Scientist: An aspartate on a loop of our target, a GIY-YIG domain-containing protein from Brachyspira, touches both chains of the starting antibody Fv.

The target is: MEDNKSYYVYIILCETDSYYTGITNDLINRFNKHAKGRGANYTKFRKPLRYLSAWKVENVNIALSVEHYIKSVDKKIKTMFIENKRLLKSYYIKEMKNKKKDFNINISIKSLSKKDIEYINNSVYNNTI

The starting Fv is: VH: QVQLQESGPGLVKPSETLSLTCTVSGFVVRGYLLHWVRQAPGKGLEWLGVISGFGRIGYNTPFTSRLTISVDTSKNQFSLKLSSVTAADTAVYYCARLDLLAIAHWGQGTLVTVSS VL: EIVLTQSPDFQSVTPKEKVTITCRASQSISTDLHWYQQKPDQSPKLLIKHASTLASGIPSRFSGSGSGTDFTLTINSLEAEDAATYYCQQHKSKTLTFGQGTKLEIK

Predicted starting complex, target first:
Amino acid sequence: MEDNKSYYVYIILCETDSYYTGITNDLINRFNKHAKGRGANYTKFRKPLRYLSAWKVENVNIALSVEHYIKSVDKKIKTMFIENKRLLKSYYIKEMKNKKKDFNINISIKSLSKKDIEYINNSVYNNTI
Amino acid sequence: QVQLQESGPGLVKPSETLSLTCTVSGFVVRGYLLHWVRQAPGKGLEWLGVISGFGRIGYNTPFTSRLTISVDTSKNQFSLKLSSVTAADTAVYYCARLDLLAIAHWGQGTLVTVSS
Amino acid sequence: EIVLTQSPDFQSVTPKEKVTITCRASQSISTDLHWYQQKPDQSPKLLIKHASTLASGIPSRFSGSGSGTDFTLTINSLEAEDAATYYCQQHKSKTLTFGQGTKLEIK
Repeated sequence: MEDNKSYYVYIILCETDSYYTGITNDLINRFNKHAKGRGANYTKFRKPLRYLSAWKVENVNIALSVEHYIKSVDKKIKTMFIENKRLLKSYYIKEMKNKKKDFNINISIKSLSKKDIEYINNSVYNNTI
Repeated sequence: QVQLQESGPGLVKPSETLSLTCTVSGFVVRGYLLHWVRQAPGKGLEWLGVISGFGRIGYNTPFTSRLTISVDTSKNQFSLKLSSVTAADTAVYYCARLDLLAIAHWGQGTLVTVSS
Repeated sequence: EIVLTQSPDFQSVTPKEKVTITCRASQSISTDLHWYQQKPDQSPKLLIKHASTLASGIPSRFSGSGSGTDFTLTINSLEAEDAATYYCQQHKSKTLTFGQGTKLEIK
């Protein structure tokens, strides 16, 4: 039952023309916290404009590890993941195997569709403030 | 279908204020960064400034004293005013939308001539 | 301010040739460099983003390379419709700047 709780790694565009990466179990609620200045120190001075991408992952430990990986790559690579969401898993696994040769590659990282992201963004546009 | 369209007077007298509006369709301005770029006849592209859907502004340094960019989320529009114009401000003015840190969507452009 | 200098300013080119345009930044901009094509009497069109990523719908004969200060736009096997002015543009700083442009004409 509780194992069906969804964990997400996401990228948002901030009004300062920058990417912000985070994790949550509730994308709409997390966006609203960022918009009100209660989400993170980074977004306190850089309001969120919209979600660009998100990936559903199997648990919070994978979410934290994937978040750390995305934060470690430059804007070009982040843009590549936003546009080609299926690439994140293969790049992440390659990086983790370089750090730990016995890394367990049997993990679930599934991107949200363009339609899902649009639905979430339309929901937060109408509900923020 | 993302579209941006500039509108406003094509002729402005020296020392007056140039005023343009960008009307958009296919997206909600609140979620985006919105730019103004101009191009004098026979010259290159010149960035003027940016505004967010929350009204956060960045101006190109030479224009900070004369330029005002604004956004009206209820009308899904954003606007430009440039005060104290001279012949040097004669240009095609473009509104544009940023997408993934690059300007992917441009209006058709509108020529504004500053002449007495 | 980050100044972008393109080379050449103008080039007369023959169809099917390989064409190379360079853009040099006055300071390092990593890969925050984008390329635009502007045909006569048209709005600019995004070709290449982040130095080397082809924009959606752009033919594969276009490619970009470089990082830091030196960047190249390449057209493999030029076509007649590629006659245009090409601009590089940086977004590393809060102030966006464009190169002065490179005009390509067909011989």

How should I read the candidates?

Colleague: Every structure and binding effect here is inferred by computation, and none is observed. Numbering runs sequentially along each chain, without an antibody scheme. Your aspartate is target Asp17.

Scientist: The first candidate changes heavy-chain Phe54 to Lys and light-chain Ser52 to Asp. The phenylalanine, in CDR-H2, rests on target Lys47 and Leu49, and the serine, in CDR-L2, hydrogen-bonds to target Lys76. Should I expect these edits to leave binding intact, or change it?

Colleague: Change it, for the better, by prediction, so this becomes the running best. Lys54 keeps both contacts and adds a hydrogen bond to the backbone of target Pro48. Asp52 forms a salt bridge with Lys76. Either new polar contact could explain the gain.

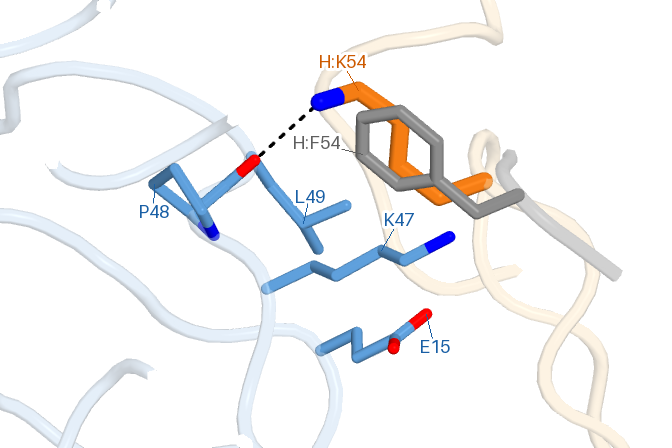
Heavy-chain Phe54 to Lys, with the old side chain gray, the new one orange, and target Glu15, Lys47, Pro48 and Leu49 blue. Each close-up shows one of several predicted models, with close polar atoms joined by dashes; the text goes by what most predictions agree on, which may be fewer bonds.

Scientist: In CDR-H1, take heavy-chain Arg30 to Lys and Tyr32 to Arg. Arg30 hydrogen-bonds to target Thr128, and Tyr32 lies against target Arg50. Would swapping the running best for this candidate improve our hit?

Colleague: No, it's a predicted setback. Lys30 moves to target Tyr125, and heavy-chain Gly31 loses its backbone hydrogen bond to Arg50. Arg32 puts a positive charge beside Arg50, so repulsion may contribute.

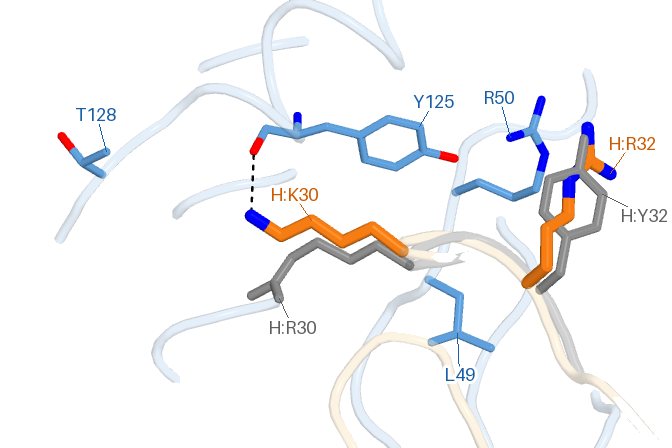
Heavy-chain Arg30 to Lys and Tyr32 to Arg, with target Arg50, Tyr125 and Thr128.

Scientist: Heavy-chain Val28 touches target Tyr125, while Lys54 meets target Lys47, Pro48 and Leu49. Tighter or looser binding after Val28 to Tyr and Lys54 to Ile?

Colleague: Tighter, as modelled, and both edits carry forward. Tyr28 lies against Tyr125, and Ile54 trades the Pro48 bond for contact with target Glu15. The aromatic ring and the branched side chain may each fit more snugly, though I can't separate their effects.

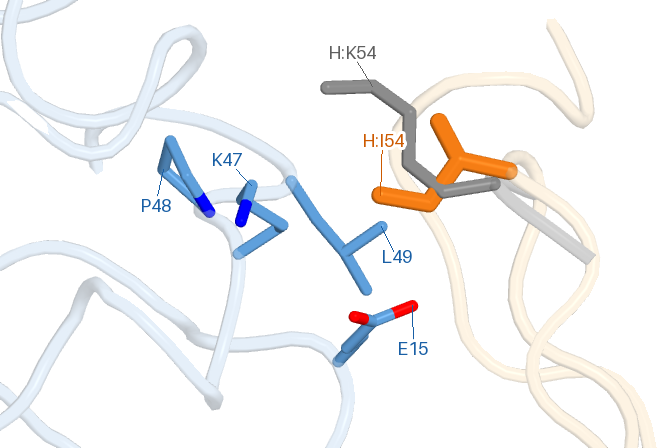
Heavy-chain Lys54 to Ile, with target Glu15, Lys47, Pro48 and Leu49.

Scientist: Heavy-chain Arg30 now leans on target Tyr125, and the Gly31 backbone bonds to target Arg50. Do Arg30 to Glu and Gly31 to Asp weaken or strengthen the grip?

Colleague: They weaken it greatly, by prediction. No reliable pose emerges, so contacts can't explain it. Possibly the loop needs glycine's flexibility or tolerates two adjacent acids poorly.

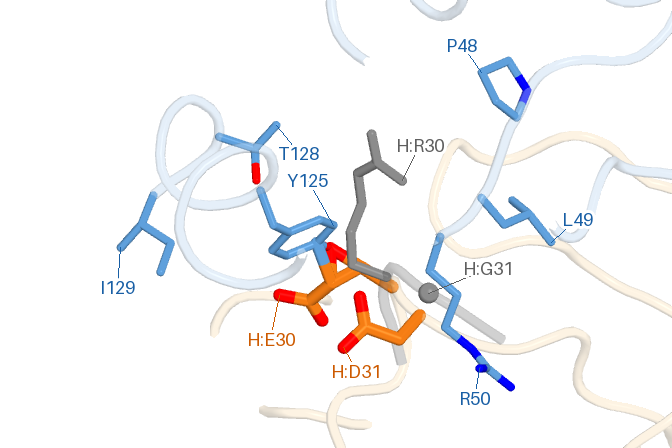
Heavy-chain Arg30 to Glu and Gly31 to Asp, with target Leu49, Arg50, Tyr125 and Thr128.

Scientist: Consider heavy-chain Leu101 to Ser with light-chain Thr95 to Pro. The leucine, in CDR-H3, sits against target Asp17, Tyr19 and Lys75, while the threonine makes no lasting target contact. Should I expect binding to hold or change?

Colleague: Expect a change for the better, making this the running best. Ser101 hydrogen-bonds to Asp17 and Lys75, although light-chain Asp32 loses its salt bridge to that lysine. A small hydroxyl probably suits this charged spot better than a greasy side chain. Pro95 has no steady contact either, but might help by stiffening CDR-L3.

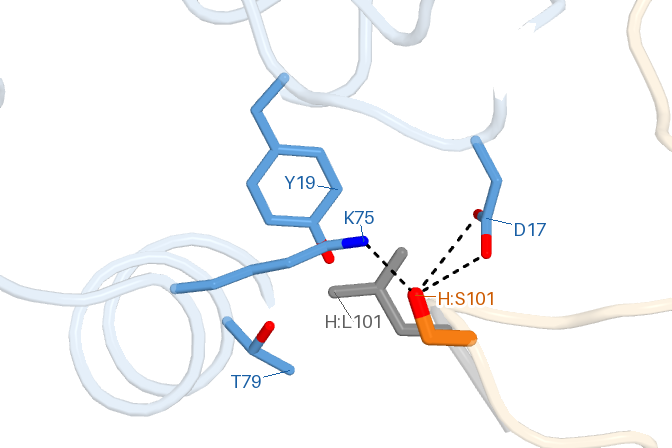
Heavy-chain Leu101 to Ser, with target Asp17, Tyr19, Lys75 and Thr79.

Scientist: Heavy-chain Leu33 touches target Glu15, Asp17 and Leu49, and light-chain Asp52 pairs with target Lys76. Would Leu33 to Pro with Asp52 to Ile improve on the running best?

Colleague: No, a large computed setback, with no dependable pose. Proline may distort the backbone, and isoleucine cannot form the salt bridge.

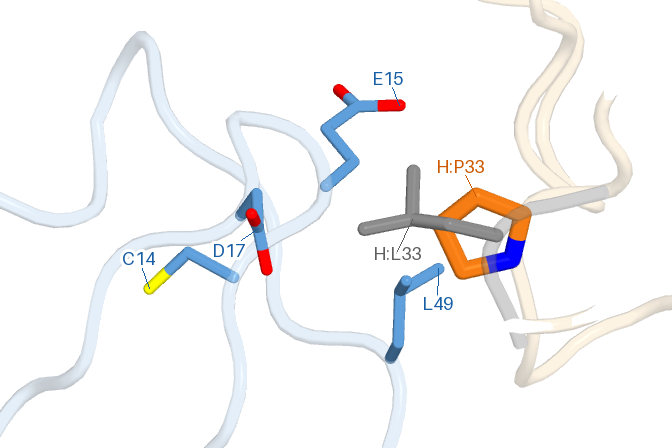
Heavy-chain Leu33 to Pro, laid onto the earlier design's pose, with target Glu15, Asp17 and Leu49.

Scientist: Heavy-chain Tyr32 rests on target Arg50, and heavy-chain Ser52 hydrogen-bonds to target Glu15 and touches Leu49. Tighter or looser after Tyr32 to Gln and Ser52 to Phe?

Colleague: Much looser, the prediction says, and the Fv can't be placed with confidence. Phenylalanine lacks serine's hydroxyl and may crowd Glu15, while glutamine offers Arg50 no aromatic face.

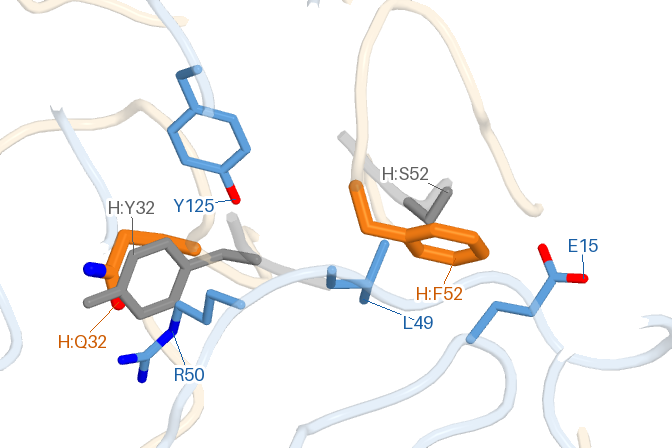
Heavy-chain Ser52 to Phe and Tyr32 to Gln, with target Glu15, Leu49 and Arg50.

Scientist: Heavy-chain Arg56 lies along target Glu15 and Thr16 and bonds to the backbone of target Phe45. Light-chain His91 hydrogen-bonds to target Asp17. Do Arg56 to Lys and His91 to Tyr weaken or strengthen the grip?

Colleague: They sharply weaken the predicted grip. Lys56 keeps only Glu15, Tyr91 makes no stable contact, and heavy-chain Ser101 also loses its bond to Asp17. Depriving that carboxylate of two partners is probably costly.

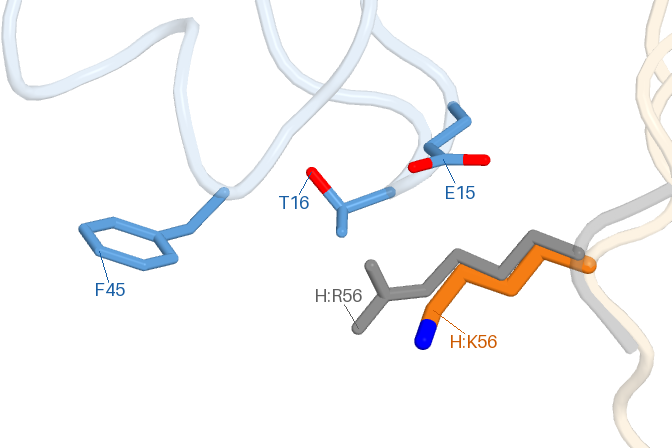
Heavy-chain Arg56 to Lys, with target Glu15, Thr16 and Phe45.

Scientist: Suppose heavy-chain Arg56 to Lys comes with heavy-chain Leu98 to Asn instead. That leucine only grazes target Asp17. Should binding stay intact, or change?

Colleague: Change, for the worse, as modelled. Asn98 still just grazes Asp17, and Lys56 touches target Glu15 and Thr16 but misses the Phe45 backbone. Both Lys56 candidates lose that bond, suggesting that arginine's longer reach matters.

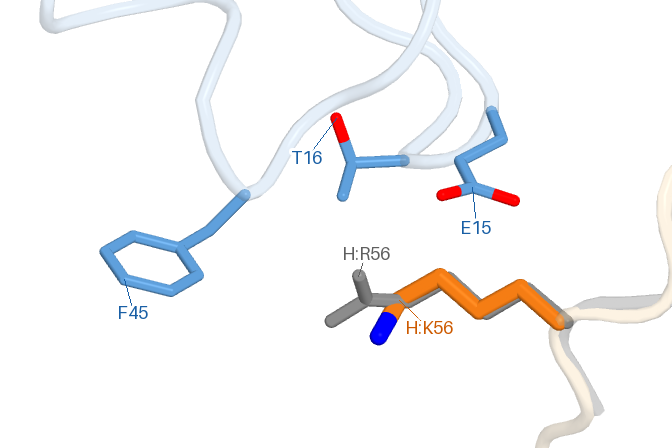
Heavy-chain Arg56 to Lys, beside target Glu15, Thr16 and Phe45.

Scientist: Heavy-chain Leu100 nestles among target Leu52, Thr79, Ile82 and Glu83, while heavy-chain Leu33 meets target Glu15, Asp17 and Leu49. Would Leu33 to Ile with Leu100 to Arg improve our hit?

Colleague: No, a severe predicted setback, without a trustworthy pose. I suspect the arginine, which brings a long, charged side chain to a largely nonpolar patch.

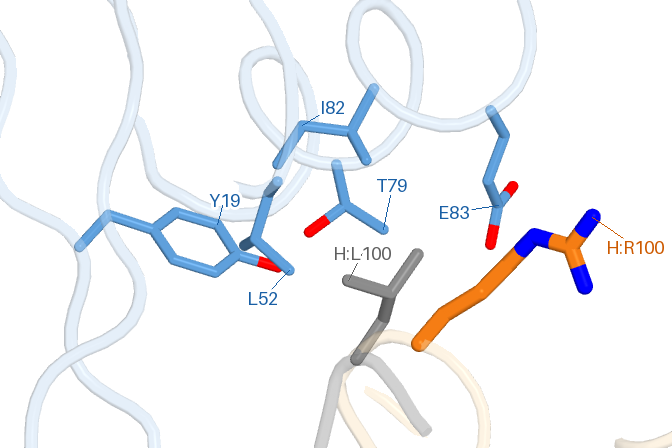
Heavy-chain Leu100 to Arg, with target Leu52, Thr79, Ile82 and Glu83.

Scientist: Take heavy-chain Leu100 to Met in that same patch, plus heavy-chain Leu98 to Lys, where the leucine brushes target Asp17. Tighter or looser?

Colleague: Looser, by computation. Met100 loses target Thr79. Lys98 gains a salt bridge with Asp17 but sits near the like charge of target Lys75, and heavy-chain Ser101 loses both its hydrogen bonds. The new bridge may disrupt more than it adds.

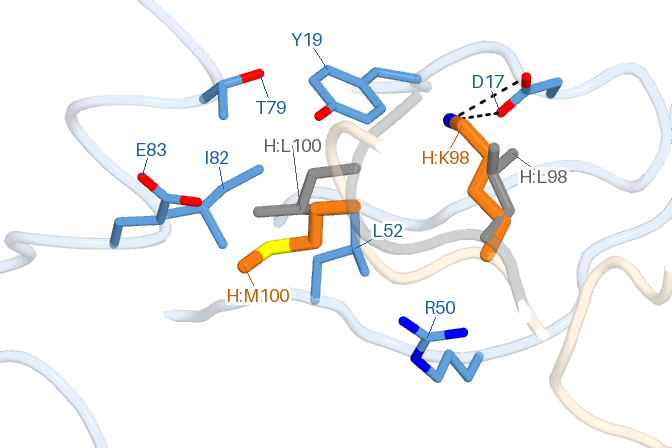
Heavy-chain Leu100 to Met and Leu98 to Lys, with target Asp17, Leu52, Thr79 and Ile82.

Scientist: In the running best, heavy-chain Arg30 bonds to target Thr128 and the Leu49 backbone, and touches Tyr125. Heavy-chain Ile54 contacts target Glu15, Lys47 and Leu49. Do Arg30 to Lys and Ile54 to Phe weaken or strengthen the grip?

Colleague: They're predicted to weaken it. Lys30 retains only the Thr128 bond, and Phe54 loses Glu15. Lysine seems unable to span arginine's partners, and the flat ring may fit less well than isoleucine.

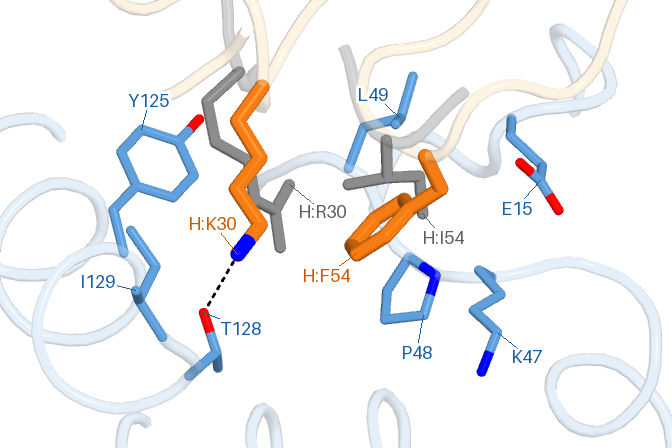
Heavy-chain Arg30 to Lys and Ile54 to Phe, with target Glu15, Lys47, Leu49, Tyr125 and Thr128.

Scientist: Heavy-chain Leu98 hardly reaches target Asp17, and light-chain His50 only skims target Lys76 and Thr79. Should I expect Leu98 to Arg and His50 to Ala to leave binding intact, or change it?

Colleague: Expect a change, much for the worse. The pose shifts, Arg98 bonds to the backbone of target Thr128, and Ala50 has no steady contact. Heavy-chain Arg56 and Ser101 lose their bonds to target Phe45 and Asp17, respectively. Residues with little contact may still help position the loops.

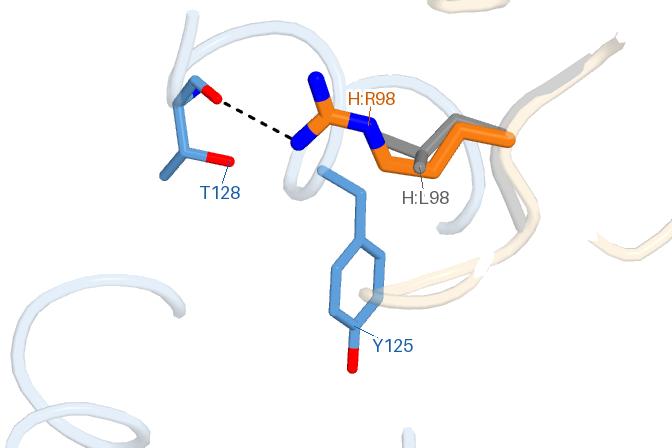
Heavy-chain Leu98 to Arg, with the old binder laid onto the new pose, beside target Tyr125 and Thr128.

Scientist: Heavy-chain Gly53 lightly brushes target Leu49, and heavy-chain Arg56 engages target Glu15, Thr16 and Phe45. Would Gly53 to Val with Arg56 to Tyr improve on the running best?

Colleague: No, a major setback in the prediction. Val53 finds no lasting partner, Tyr56 touches only Glu15, and heavy-chain Ser52 loses its hold on that glutamate. Added bulk may displace CDR-H2, which also gives up a positive charge near Glu15.

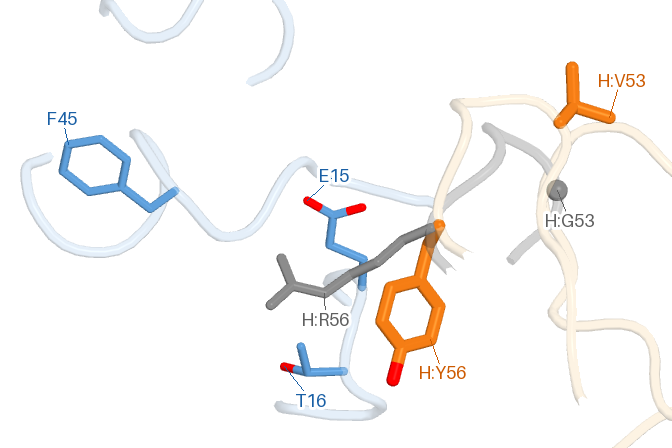
Heavy-chain Arg56 to Tyr and Gly53 to Val, with target Glu15, Thr16 and Phe45.

Scientist: Heavy-chain Arg30 spans target Leu49, Tyr125 and Thr128, and light-chain Asp52 pairs with target Lys76. Tighter or looser after Arg30 to Lys and Asp52 to Phe?

Colleague: Far looser, as computed. Lys30 scarcely reaches Leu49 and Tyr125, and Phe52 leans on Lys76 with no charge to pair. Heavy-chain Arg56 and Ser101 each lose a hydrogen bond too. Removing polar anchors from both chains probably unsettles the wider interface.

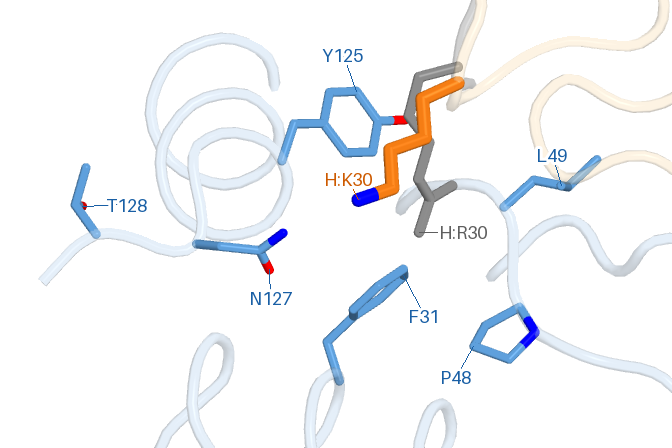
Heavy-chain Arg30 to Lys, with target Leu49, Tyr125 and Thr128.

Scientist: Heavy-chain Tyr28 rests on target Asn122 and Tyr125, and heavy-chain Leu33 on target Glu15, Asp17 and Leu49. Do Tyr28 to Arg and Leu33 to Ile weaken or strengthen the grip?

Colleague: Neither. The predicted grip is essentially unchanged, and the running best stays. Arg28 keeps Tyr125 and hydrogen-bonds to target Asn126, Ile33 exchanges Glu15 for target Leu13, and light-chain His91 loses its Asp17 bond. Gains and losses may cancel. Since Ile33 is tolerated here, Arg100 looks the likelier culprit in their earlier pairing.

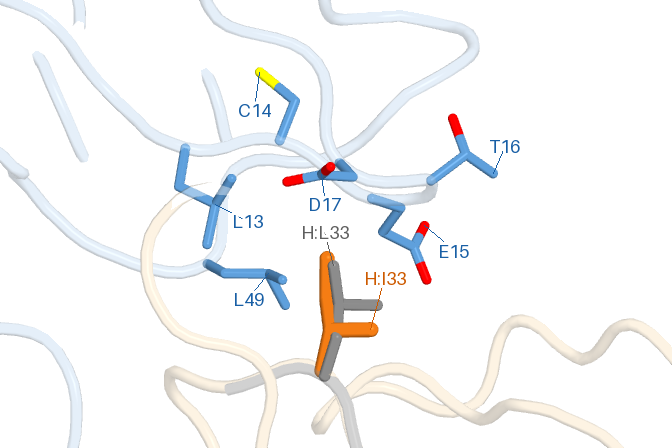
Heavy-chain Leu33 to Ile, with target Leu13, Glu15, Asp17 and Leu49.

Scientist: Which candidate comes out best overall?

Colleague: The one carrying heavy-chain Val28 to Tyr, Phe54 to Ile and Leu101 to Ser, with light-chain Ser52 to Asp and Thr95 to Pro. Its predicted binding is far better than the start's, and its interface is modelled with confidence.

Its sequence is: VH: QVQLQESGPGLVKPSETLSLTCTVSGFYVRGYLLHWVRQAPGKGLEWLGVISGIGRIGYNTPFTSRLTISVDTSKNQFSLKLSSVTAADTAVYYCARLDLSAIAHWGQGTLVTVSS VL: EIVLTQSPDFQSVTPKEKVTITCRASQSISTDLHWYQQKPDQSPKLLIKHADTLASGIPSRFSGSGSGTDFTLTINSLEAEDAATYYCQQHKSKPLTFGQGTKLEIK

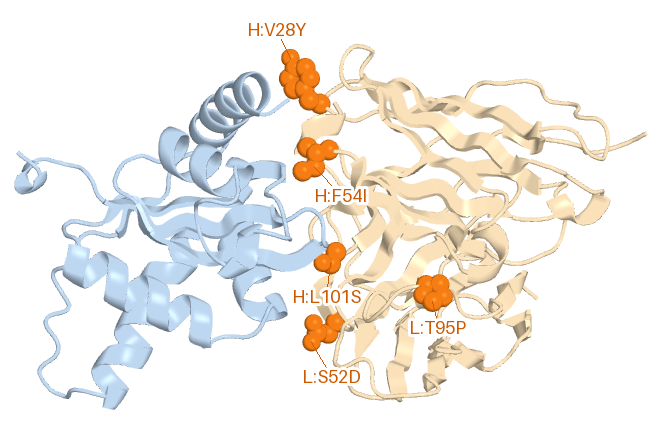
The whole final complex, with the target pale blue, the binder pale orange, and side chains that differ from the start as orange spheres.

Scientist: So what does this target want from a binder?

Colleague: The edits come in pairs, so preferences at single positions are inferences. The predictions favor hydrogen-bond donors around target Asp17, supplied by heavy-chain Ser101 and light-chain His91. They favor complementary charges along the helix, where light-chain Asp52 meets target Lys76 and the unvaried light-chain Lys49 meets target Glu83.

On the heavy chain, they favor aliphatic side chains at 33 and 54 around target Leu49, and leucine at 100 against target Leu52 and Ile82. Arginines at 30 and 56 reach the target's backbone, a small hydroxyl at 52 suits target Glu15, and tyrosine at 32 suits target Arg50. Position 28 appears to accept tyrosine or arginine against target Tyr125.

They disfavor positive charge at heavy-chain 32, 98 and 100, lysine in place of either anchoring arginine, proline at 33, and bulk at Gly31, Ser52 or Gly53. On the light chain, they count against a nonpolar residue at 52 and tyrosine at 91.